Reading the interface between a minibinder and a CoA-binding protein

A loop glycine, with no side chain to cover its backbone, offers hydrogen bonds at this site on a CoA-binding protein from candidate phyla bacteria. The site also includes prolines, a patch of leucine and valine, and positively charged side chains. The binder is a 69-residue minibinder. All structures and binding outcomes here are computational estimates, and none has been measured.

Target sequence: MKIALFGASPRPDSLALKIQNHTISWNQTFLPINPKYEEIDGIKTYPDLTSLPEMPDLVVFMTNPQISLTLLDQVATKKVKKVWFQPGSFDDSVISKAETLGLKINTTHCILVAPQNLVEEFVNKD

Starting binder: DDDDDDDDYDDIELMQLALRQFSRTFGPSERRAEEARRIIEEARSEQEFDNYEEFRDFVFEVFLEERSQ

This is the structural model for those sequences.
Amino acid sequence: MKIALFGASPRPDSLALKIQNHTISWNQTFLPINPKYEEIDGIKTYPDLTSLPEMPDLVVFMTNPQISLTLLDQVATKKVKKVWFQPGSFDDSVISKAETLGLKINTTHCILVAPQNLVEEFVNKD
Amino acid sequence: DDDDDDDDYDDIELMQLALRQFSRTFGPSERRAEEARRIIEEARSEQEFDNYEEFRDFVFEVFLEERSQ
């Protein structure tokens, strides 16, 4: 599966870098998104969702809730349907907007501790 | 010099949101959850964090440690 991350970071001890390494260990395609960086730990990084070279199967949010709210417009434009909010990345307004956009969302699990098959089932569920 | 709508975010509200969401996600015992909150609240009162990302990462590490106990 192809996983995009809003809020990717090169900082060595960051949660974002842990998520990057974790999903790569699943032998999945990882697409980091942060306009501040061109590359993170050897992985080409993109400024926005629309500039990705591939359609992601899952978009993960690691941004603060205010930024997450604005970034949902890119998810709608790209027509990605599956969104995973890390703890700390959403509030009621973010949830309401995501639901209005018709997205399927996770708000109950952290990708670093969730079993890989739980994430795969979320992505593949219709 | 305050032209930063991004910086209008209330650190206290954001911190409390992160605390609640990580607690729900990791589901520690009541005793471990209370210890995690105490550690985080003490760190917050000392203003050790430069930004939300650092605070969020700290909260994650505290709850991850409590989950593994």
């Amino acid at each position: 599966m192809k996983i995009a991350l809003f809020g990717a970071s090169p900082r060595p001890d960051s949660l974002a870098l842990k998520i990057q390494n974790h999903t790569i260990s699943w032998n999945q395609t990882f697409l980091p998104i942060n306009p501040k960086y061109e590359e993170i730990d050897g992985i080409k990084t993109y400024p926005d969702l629309t500039s990705l070279p591939e359609m992601p199967d899952l978009v993960v949010f690691m941004t603060n809730p205010q930024i997450s709210l604005t970034l949902l417009d890119q998810v709608a434009t790209k027509k990605v349907k599956k969104v995973w909010f890390q703890p700390g990345s959403f509030d009621d307004s973010v949830i309401s907007k995501a639901e209005t956009l018709g997205l399927k969302i996770n708000t109950t699990h952290c990708i670093l501790v969730a079993p890989q098959n739980l994430v795969e089932e979320f992505v593949n569920k219709d | 010099d305050d032209d930063d709508d991004d910086d209008d975010y209330d650190d206290i509200e954001l911190m409390q949101l992160a605390l609640r969401q990580f607690s729900r996600t990791f589901g520690p015992s009541e005793r471990r959850a209370e210890e995690a909150r105490r550690i985080i609240e003490e760190a917050r009162s000392e203003q050790e964090f430069d930004n939300y990302e650092e605070f969020r990462d700290f909260v994650f590490e505290v709850f991850l440690e409590e989950r593994s106990q």

In the starting model, the binder's first helix lies along target Pro65, Pro87 and Phe90 and reaches Val113. Its third helix meets target Arg11, Leu15, Lys18, Met62 and Leu112. Both helices hydrogen-bond to that glycine, Gly88. Every mutation below is in the binder, and each variant is made from the best design so far.

For the Leu14Ile and Leu17Trp variant, predicted affinity falls sharply relative to the starting design. Both first-helix leucines rest against target Pro65, and Leu17 also meets target Asp91. The variant has no reliable placement on the target, so its new contacts are unknown. A β-branched isoleucine and a bulky indole may fit this surface poorly, but their effects cannot be separated. Neither is kept.

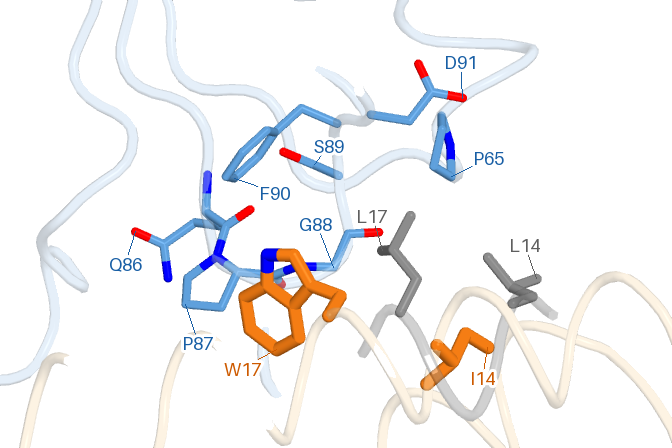
Leu14Ile and Leu17Trp are overlaid on the earlier pose near target Pro65 and Asp91, with old side chains gray, new ones orange and target residues blue. Here and below, any dashes link polar atoms that lie close in one sampled model; the text goes by what most predictions agree on, which may be fewer bonds.

Here is the prediction for Phe26Pro with Glu61Asp: binding is far down. Phe26 in the first helix covers target Cys110 and Val113, while Glu61 in the third forms a salt bridge with target Lys18. No dependable complex emerges after the change. Proline probably disturbs the helix, and the shorter aspartate may struggle to reach the lysine. The starting design stays.

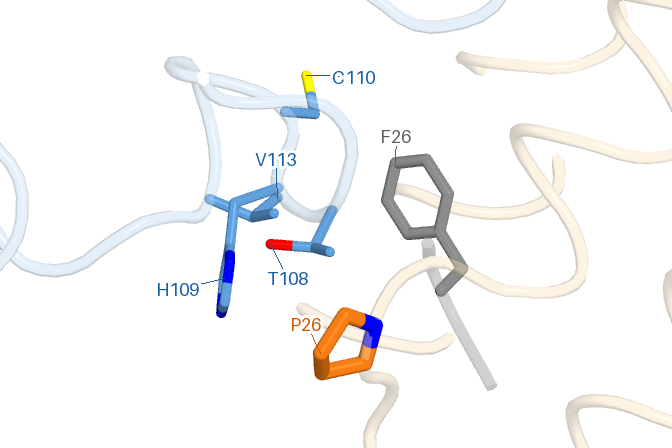
Phe26Pro is shown beside target Cys110 and Val113.

Consider Glu54Leu with Phe60His, both in the third helix. Relative to the best design so far, modelled affinity is greatly lowered. Glu54 only grazes target Arg11, whereas Phe60 sits against target Leu15 and Leu112. The variant's position is uncertain, but a smaller, more polar ring is plausibly a poor partner for those leucines. Both mutations are dropped.

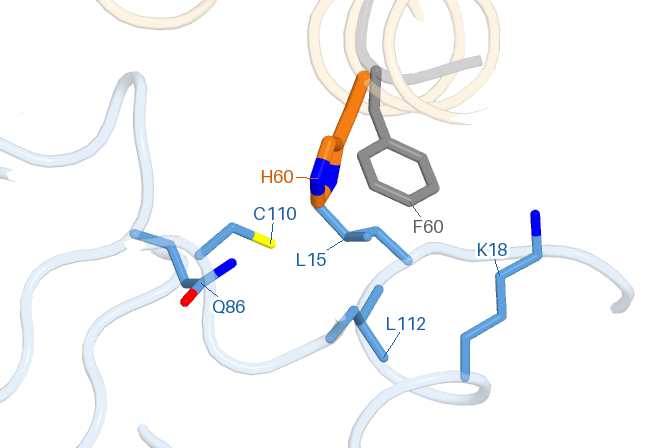
Phe60His is shown with target Leu15, Cys110 and Leu112.

The Tyr52Val, Glu53Asp and Arg56Met variant is set against the starting design, and its predicted binding is far inferior. On the third helix, Tyr52 touches target Asn64 and hydrogen-bonds to the Gly88 backbone, Arg56 bonds to the backbone of target Met62, and Glu53 brushes target Arg11. Valine and methionine side chains cannot donate such bonds, which may explain why no convincing pose is found. The set is discarded.

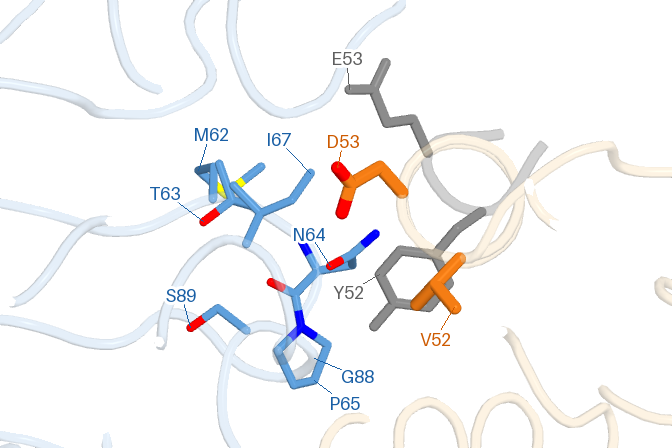
Tyr52Val and Glu53Asp are overlaid on the earlier pose near target Met62, Asn64 and Gly88.

Computationally, the binder carrying Gln21Met and Asp57Asn binds much less favorably than the best design so far. Gln21, in the first helix, hydrogen-bonds to the target backbone at Gly88 and Phe90. Asp57, in the third, pairs with target Arg11 and bonds to the backbone of target Leu15. The new contacts are unresolved, but losing glutamine's amide or aspartate's charge could each be costly. Neither mutation carries forward.

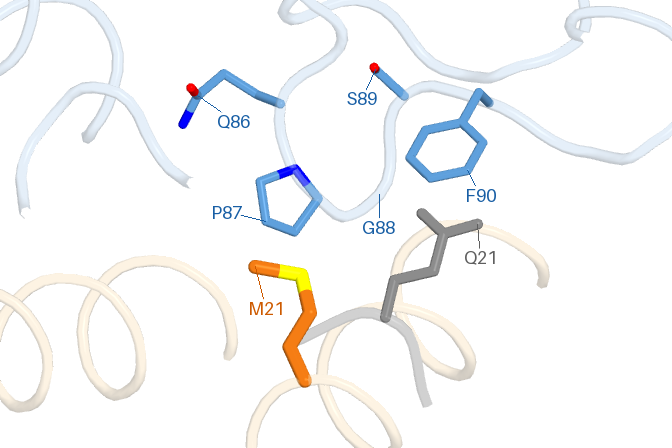
Gln21Met is overlaid on the earlier pose beside target Pro87, Gly88 and Phe90.

With Gln21Arg and Arg56Leu, expected affinity falls steeply, and the starting design remains. Both original residues bond to target backbone, Gln21 at Gly88 and Phe90 and Arg56 at Met62. The variant cannot be placed with confidence. Arginine can donate hydrogen bonds but may lack the right geometry at position 21, while leucine offers no polar group at 56.

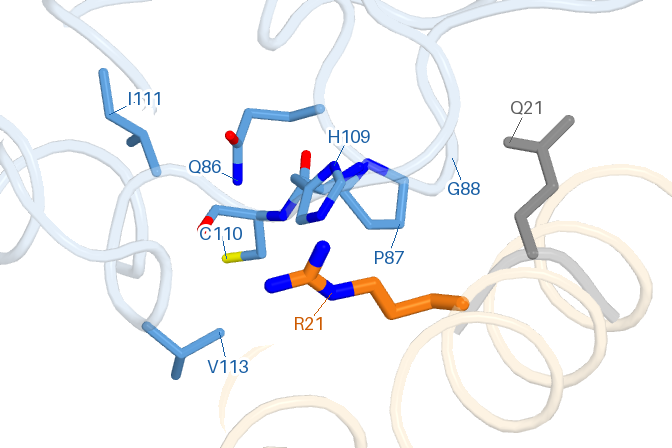
Gln21Arg is overlaid on the earlier pose near target Pro87, Gly88 and His109.

Take Leu17Asp with Leu64Pro. Predicted affinity is greatly lowered, so both are left behind. Leu17 lies against target Pro65 and Asp91, and Leu64 only skims target Val113. There is no trustworthy pose to inspect, but an aspartate at 17 could repel target Asp91, and proline could distort the third helix even from a position with little contact.

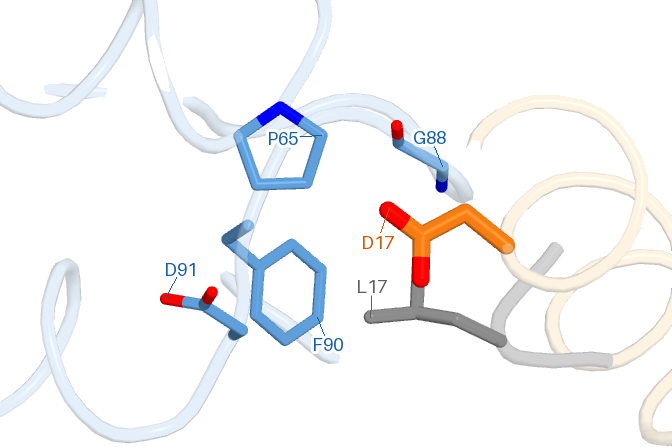
Leu17Asp is overlaid on the earlier pose near target Pro65 and Asp91.

Set against the starting design, the Leu17Phe, Glu53Met and Arg67Leu variant has inferior computed binding, though by less than the earlier variants. It alters the Leu17 contact with target Pro65 and Asp91, the faint Glu53 contact with target Arg11, and the third-helix Arg67 contact with target Val113. Its binding mode is unclear, so the contacts do not explain the smaller loss. None of the three is kept.

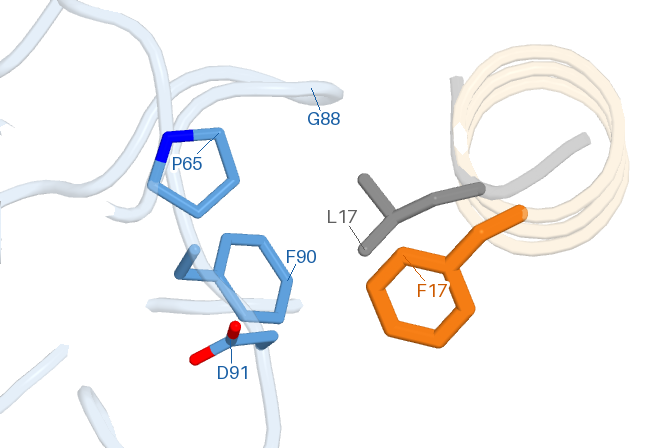
Leu17Phe is shown with target Pro65, Phe90 and Asp91.

In the calculations, the binder carrying Asp3Tyr and Asp5Asn binds more favorably than the starting design. Neither aspartate, in the acidic N-terminal loop, has a lasting target contact. Tyr3 now nestles among target Phe6, Ile33, Asn34, Pro35, Thr63, Ile67 and Leu71, while Asn5 remains unengaged. An aromatic ring suits this largely nonpolar patch, so added packing is a plausible explanation, although the tyrosine is not tested alone. This variant becomes the best design so far.

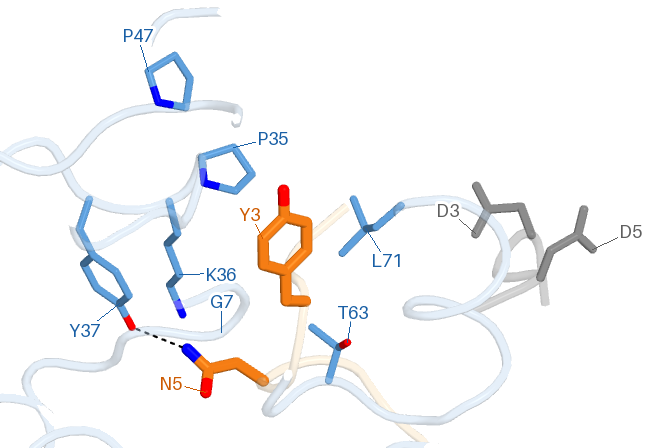
Asp3Tyr and Asp5Asn are shown near target Pro35, Thr63 and Leu71, with the old binder overlaid on the new pose.

For the Phe22Leu, Glu53Tyr and Phe60Asp variant, predicted affinity falls far below that new best. Before the change, first-helix Phe22 leans on target Pro87, Glu53 lightly touches target Ser9 and Arg11, and Phe60 covers target Leu15 and Leu112. Afterwards no credible arrangement appears. Burying a carboxylate against leucines should be costly, though the other mutations may contribute. All are dropped.

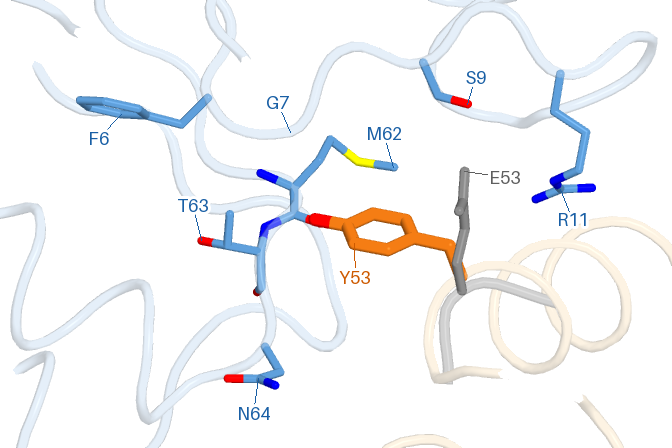
Glu53Tyr is overlaid on the earlier pose near target Ser9, Arg11 and Met62.

The computed call for Tyr3Ser with Gln21Ile is that binding is sharply down. Serine is probably too small to fill the tyrosine's patch around target Pro35 and Ile67, and isoleucine cannot reproduce the glutamine's bonds to target Gly88 and Phe90. With no settled pose and two contacts changed together, the loss cannot be divided between them. Tyr3 and Gln21 stay.

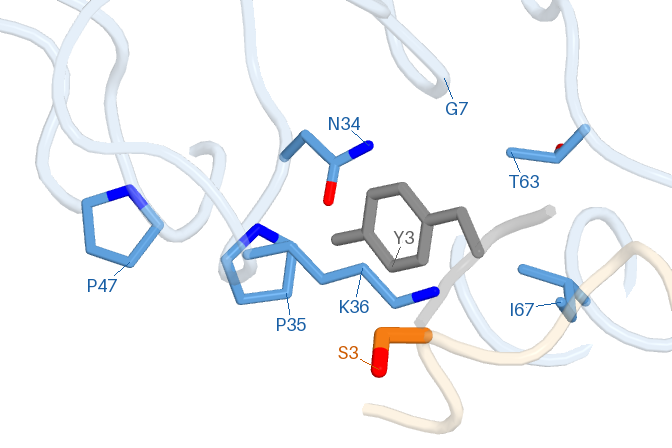
Tyr3Ser is shown with target Asn34, Pro35, Thr63 and Ile67.

Consider Asn5Arg, Tyr52Phe and Asp57Gln. Relative to the best design so far, modelled affinity is greatly lowered. Asn5 has no regular partner, but Tyr52 bonds to target Gly88 and Asp57 pairs with target Arg11. The variant docks unreliably and is set aside. Phenylalanine lacks the hydroxyl and glutamine lacks the charge, so these modest-looking substitutions may remove just the groups that matter.

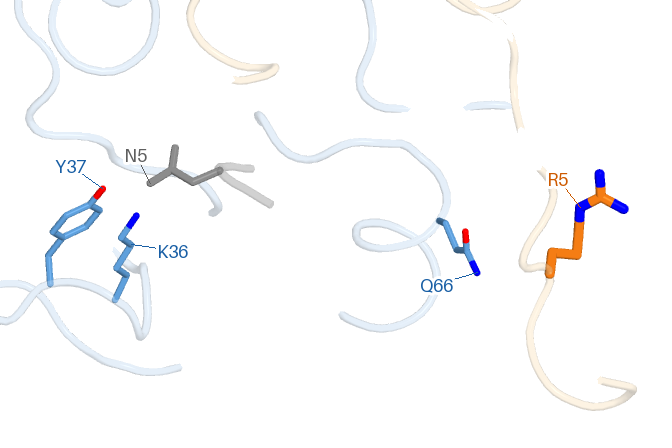
Asn5Arg is overlaid on the earlier pose near target Lys36, Tyr37 and Gln66.

The Asp1Glu, Phe26Gln and Glu54Val variant is compared with the best design so far, and its predicted binding is far inferior. Asp1 has no persistent contact, Phe26 rests on target Val113, and Glu54 hardly reaches target Arg11. The new contacts cannot be read reliably. Polar glutamine may suit the target valine poorly, and valine at 54 may weaken the third helix. None is retained.

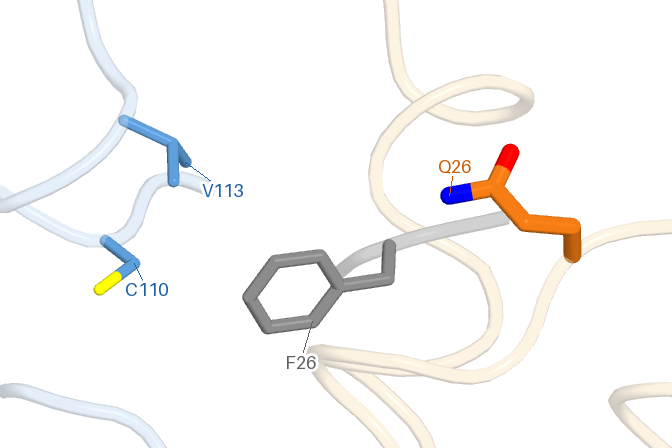
Phe26Gln is overlaid on the earlier pose beside target Cys110 and Val113.

Computationally, the binder with Asp10Arg and Leu17Arg binds much less favorably, and it is discarded. Loop residue Asp10 has no stable partner, while Leu17 here touches target Pro65, Gly88 and Asp91. Arginine might seem a match for that aspartate, yet no well-defined complex results. Aromatic, acidic and basic replacements at 17 all appear in losing variants, suggesting that leucine's shape fits, although each comes with other mutations.

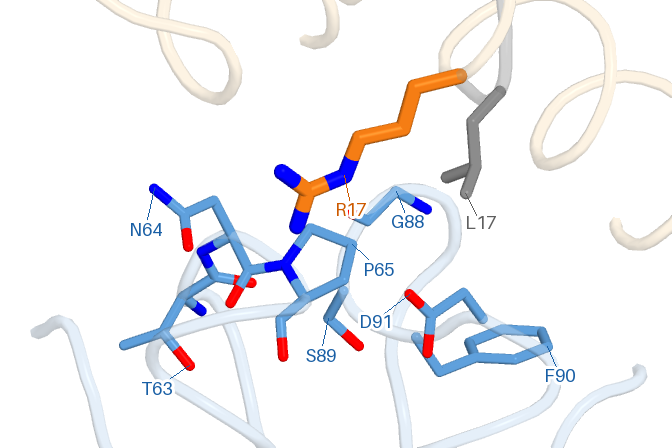
Leu17Arg is overlaid on the earlier pose near target Pro65, Gly88 and Asp91.

For the Glu48Arg and Ser68Asn variant, predicted affinity rises relative to the best design so far. Neither loop position 48 nor position 68, at the end of the third helix, holds a target contact before or after. Elsewhere, binder Asp4 gains a salt bridge with target Lys36. The effect may be indirect, since the contacts at the mutated positions do not explain it. Both mutations carry forward.

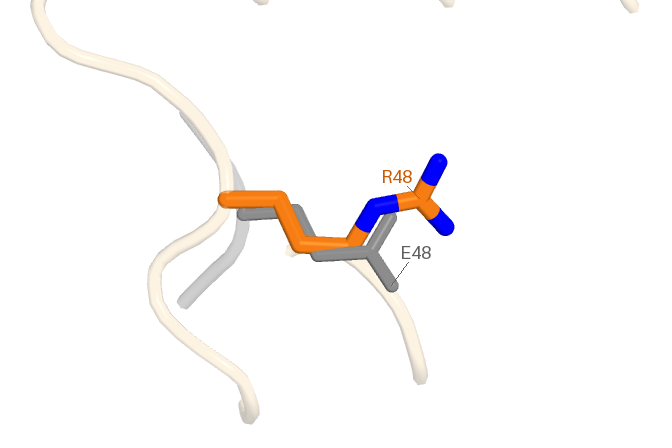
Glu48Arg is shown with no target residue close enough to draw.

Here is the prediction for Asp4Gly, Thr25Ala and Phe26Leu: binding is up. Gly4 gives up the salt bridge with target Lys36. In the first helix, Ala25 keeps the threonine's contact with target His109 but loses Pro87 and Cys110, and Leu26 still meets target Val113. Binder Phe22 now also reaches target Leu15. Smaller, helix-friendly side chains may let this helix settle better, but no mutation can be credited alone. All three are kept.

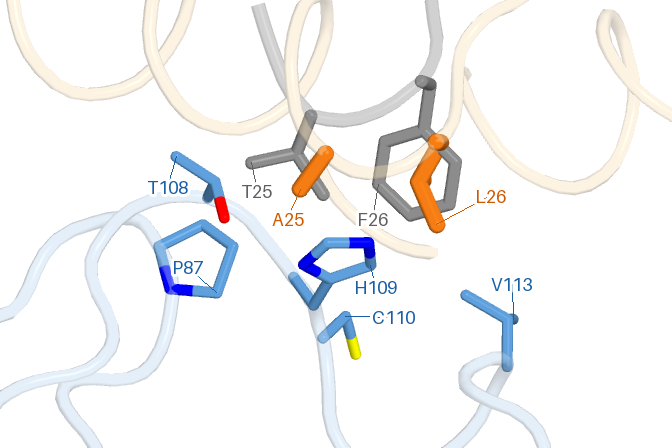
Thr25Ala and Phe26Leu are shown with target Pro87, His109, Cys110 and Val113.

That variant is the best overall, with a confidently modelled interface and far better predicted binding than the start. It carries Asp3Tyr, Asp4Gly, Asp5Asn, Thr25Ala, Phe26Leu, Glu48Arg and Ser68Asn.

Final binder: DDYGNDDDYDDIELMQLALRQFSRALGPSERRAEEARRIIEEARSEQRFDNYEEFRDFVFEVFLEERNQ

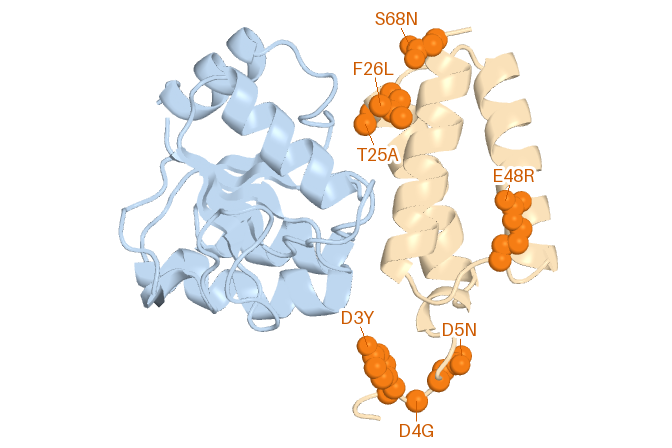
The whole final complex is shown with the target pale blue, the binder pale orange and the side chains that differ from the start as orange spheres.

Against this target, the predictions favor polar binder side chains that reach exposed target backbone: Gln21 to Gly88 and Phe90, Tyr52 to Gly88, and Arg56 to Met62. They also favor acids facing the target's basic residues. Asp57 pairs with target Arg11 and Glu61 with target Lys18, and in the final model Glu53 engages target Arg11 and Ser9.

For packing, they favor leucines at binder positions 14 and 17 near target Pro65 and Gly88, Phe22 against target Pro87 and Leu15, and Phe60 against target Leu15, Cys110 and Leu112. Tyrosine at 3 accompanies a gain, although its contacts are not among those of the final interface. Position 25 can be small, and position 26 accepts leucine or phenylalanine against target Val113.

Because every variant combines mutations, these preferences are inferences. On that footing, the predictions argue against proline within the helices, polar replacements at 17, 26 and 60, aromatic bulk at 17, and swaps that change the hydrogen-bonding or charged groups at 21, 52, 56 and 57.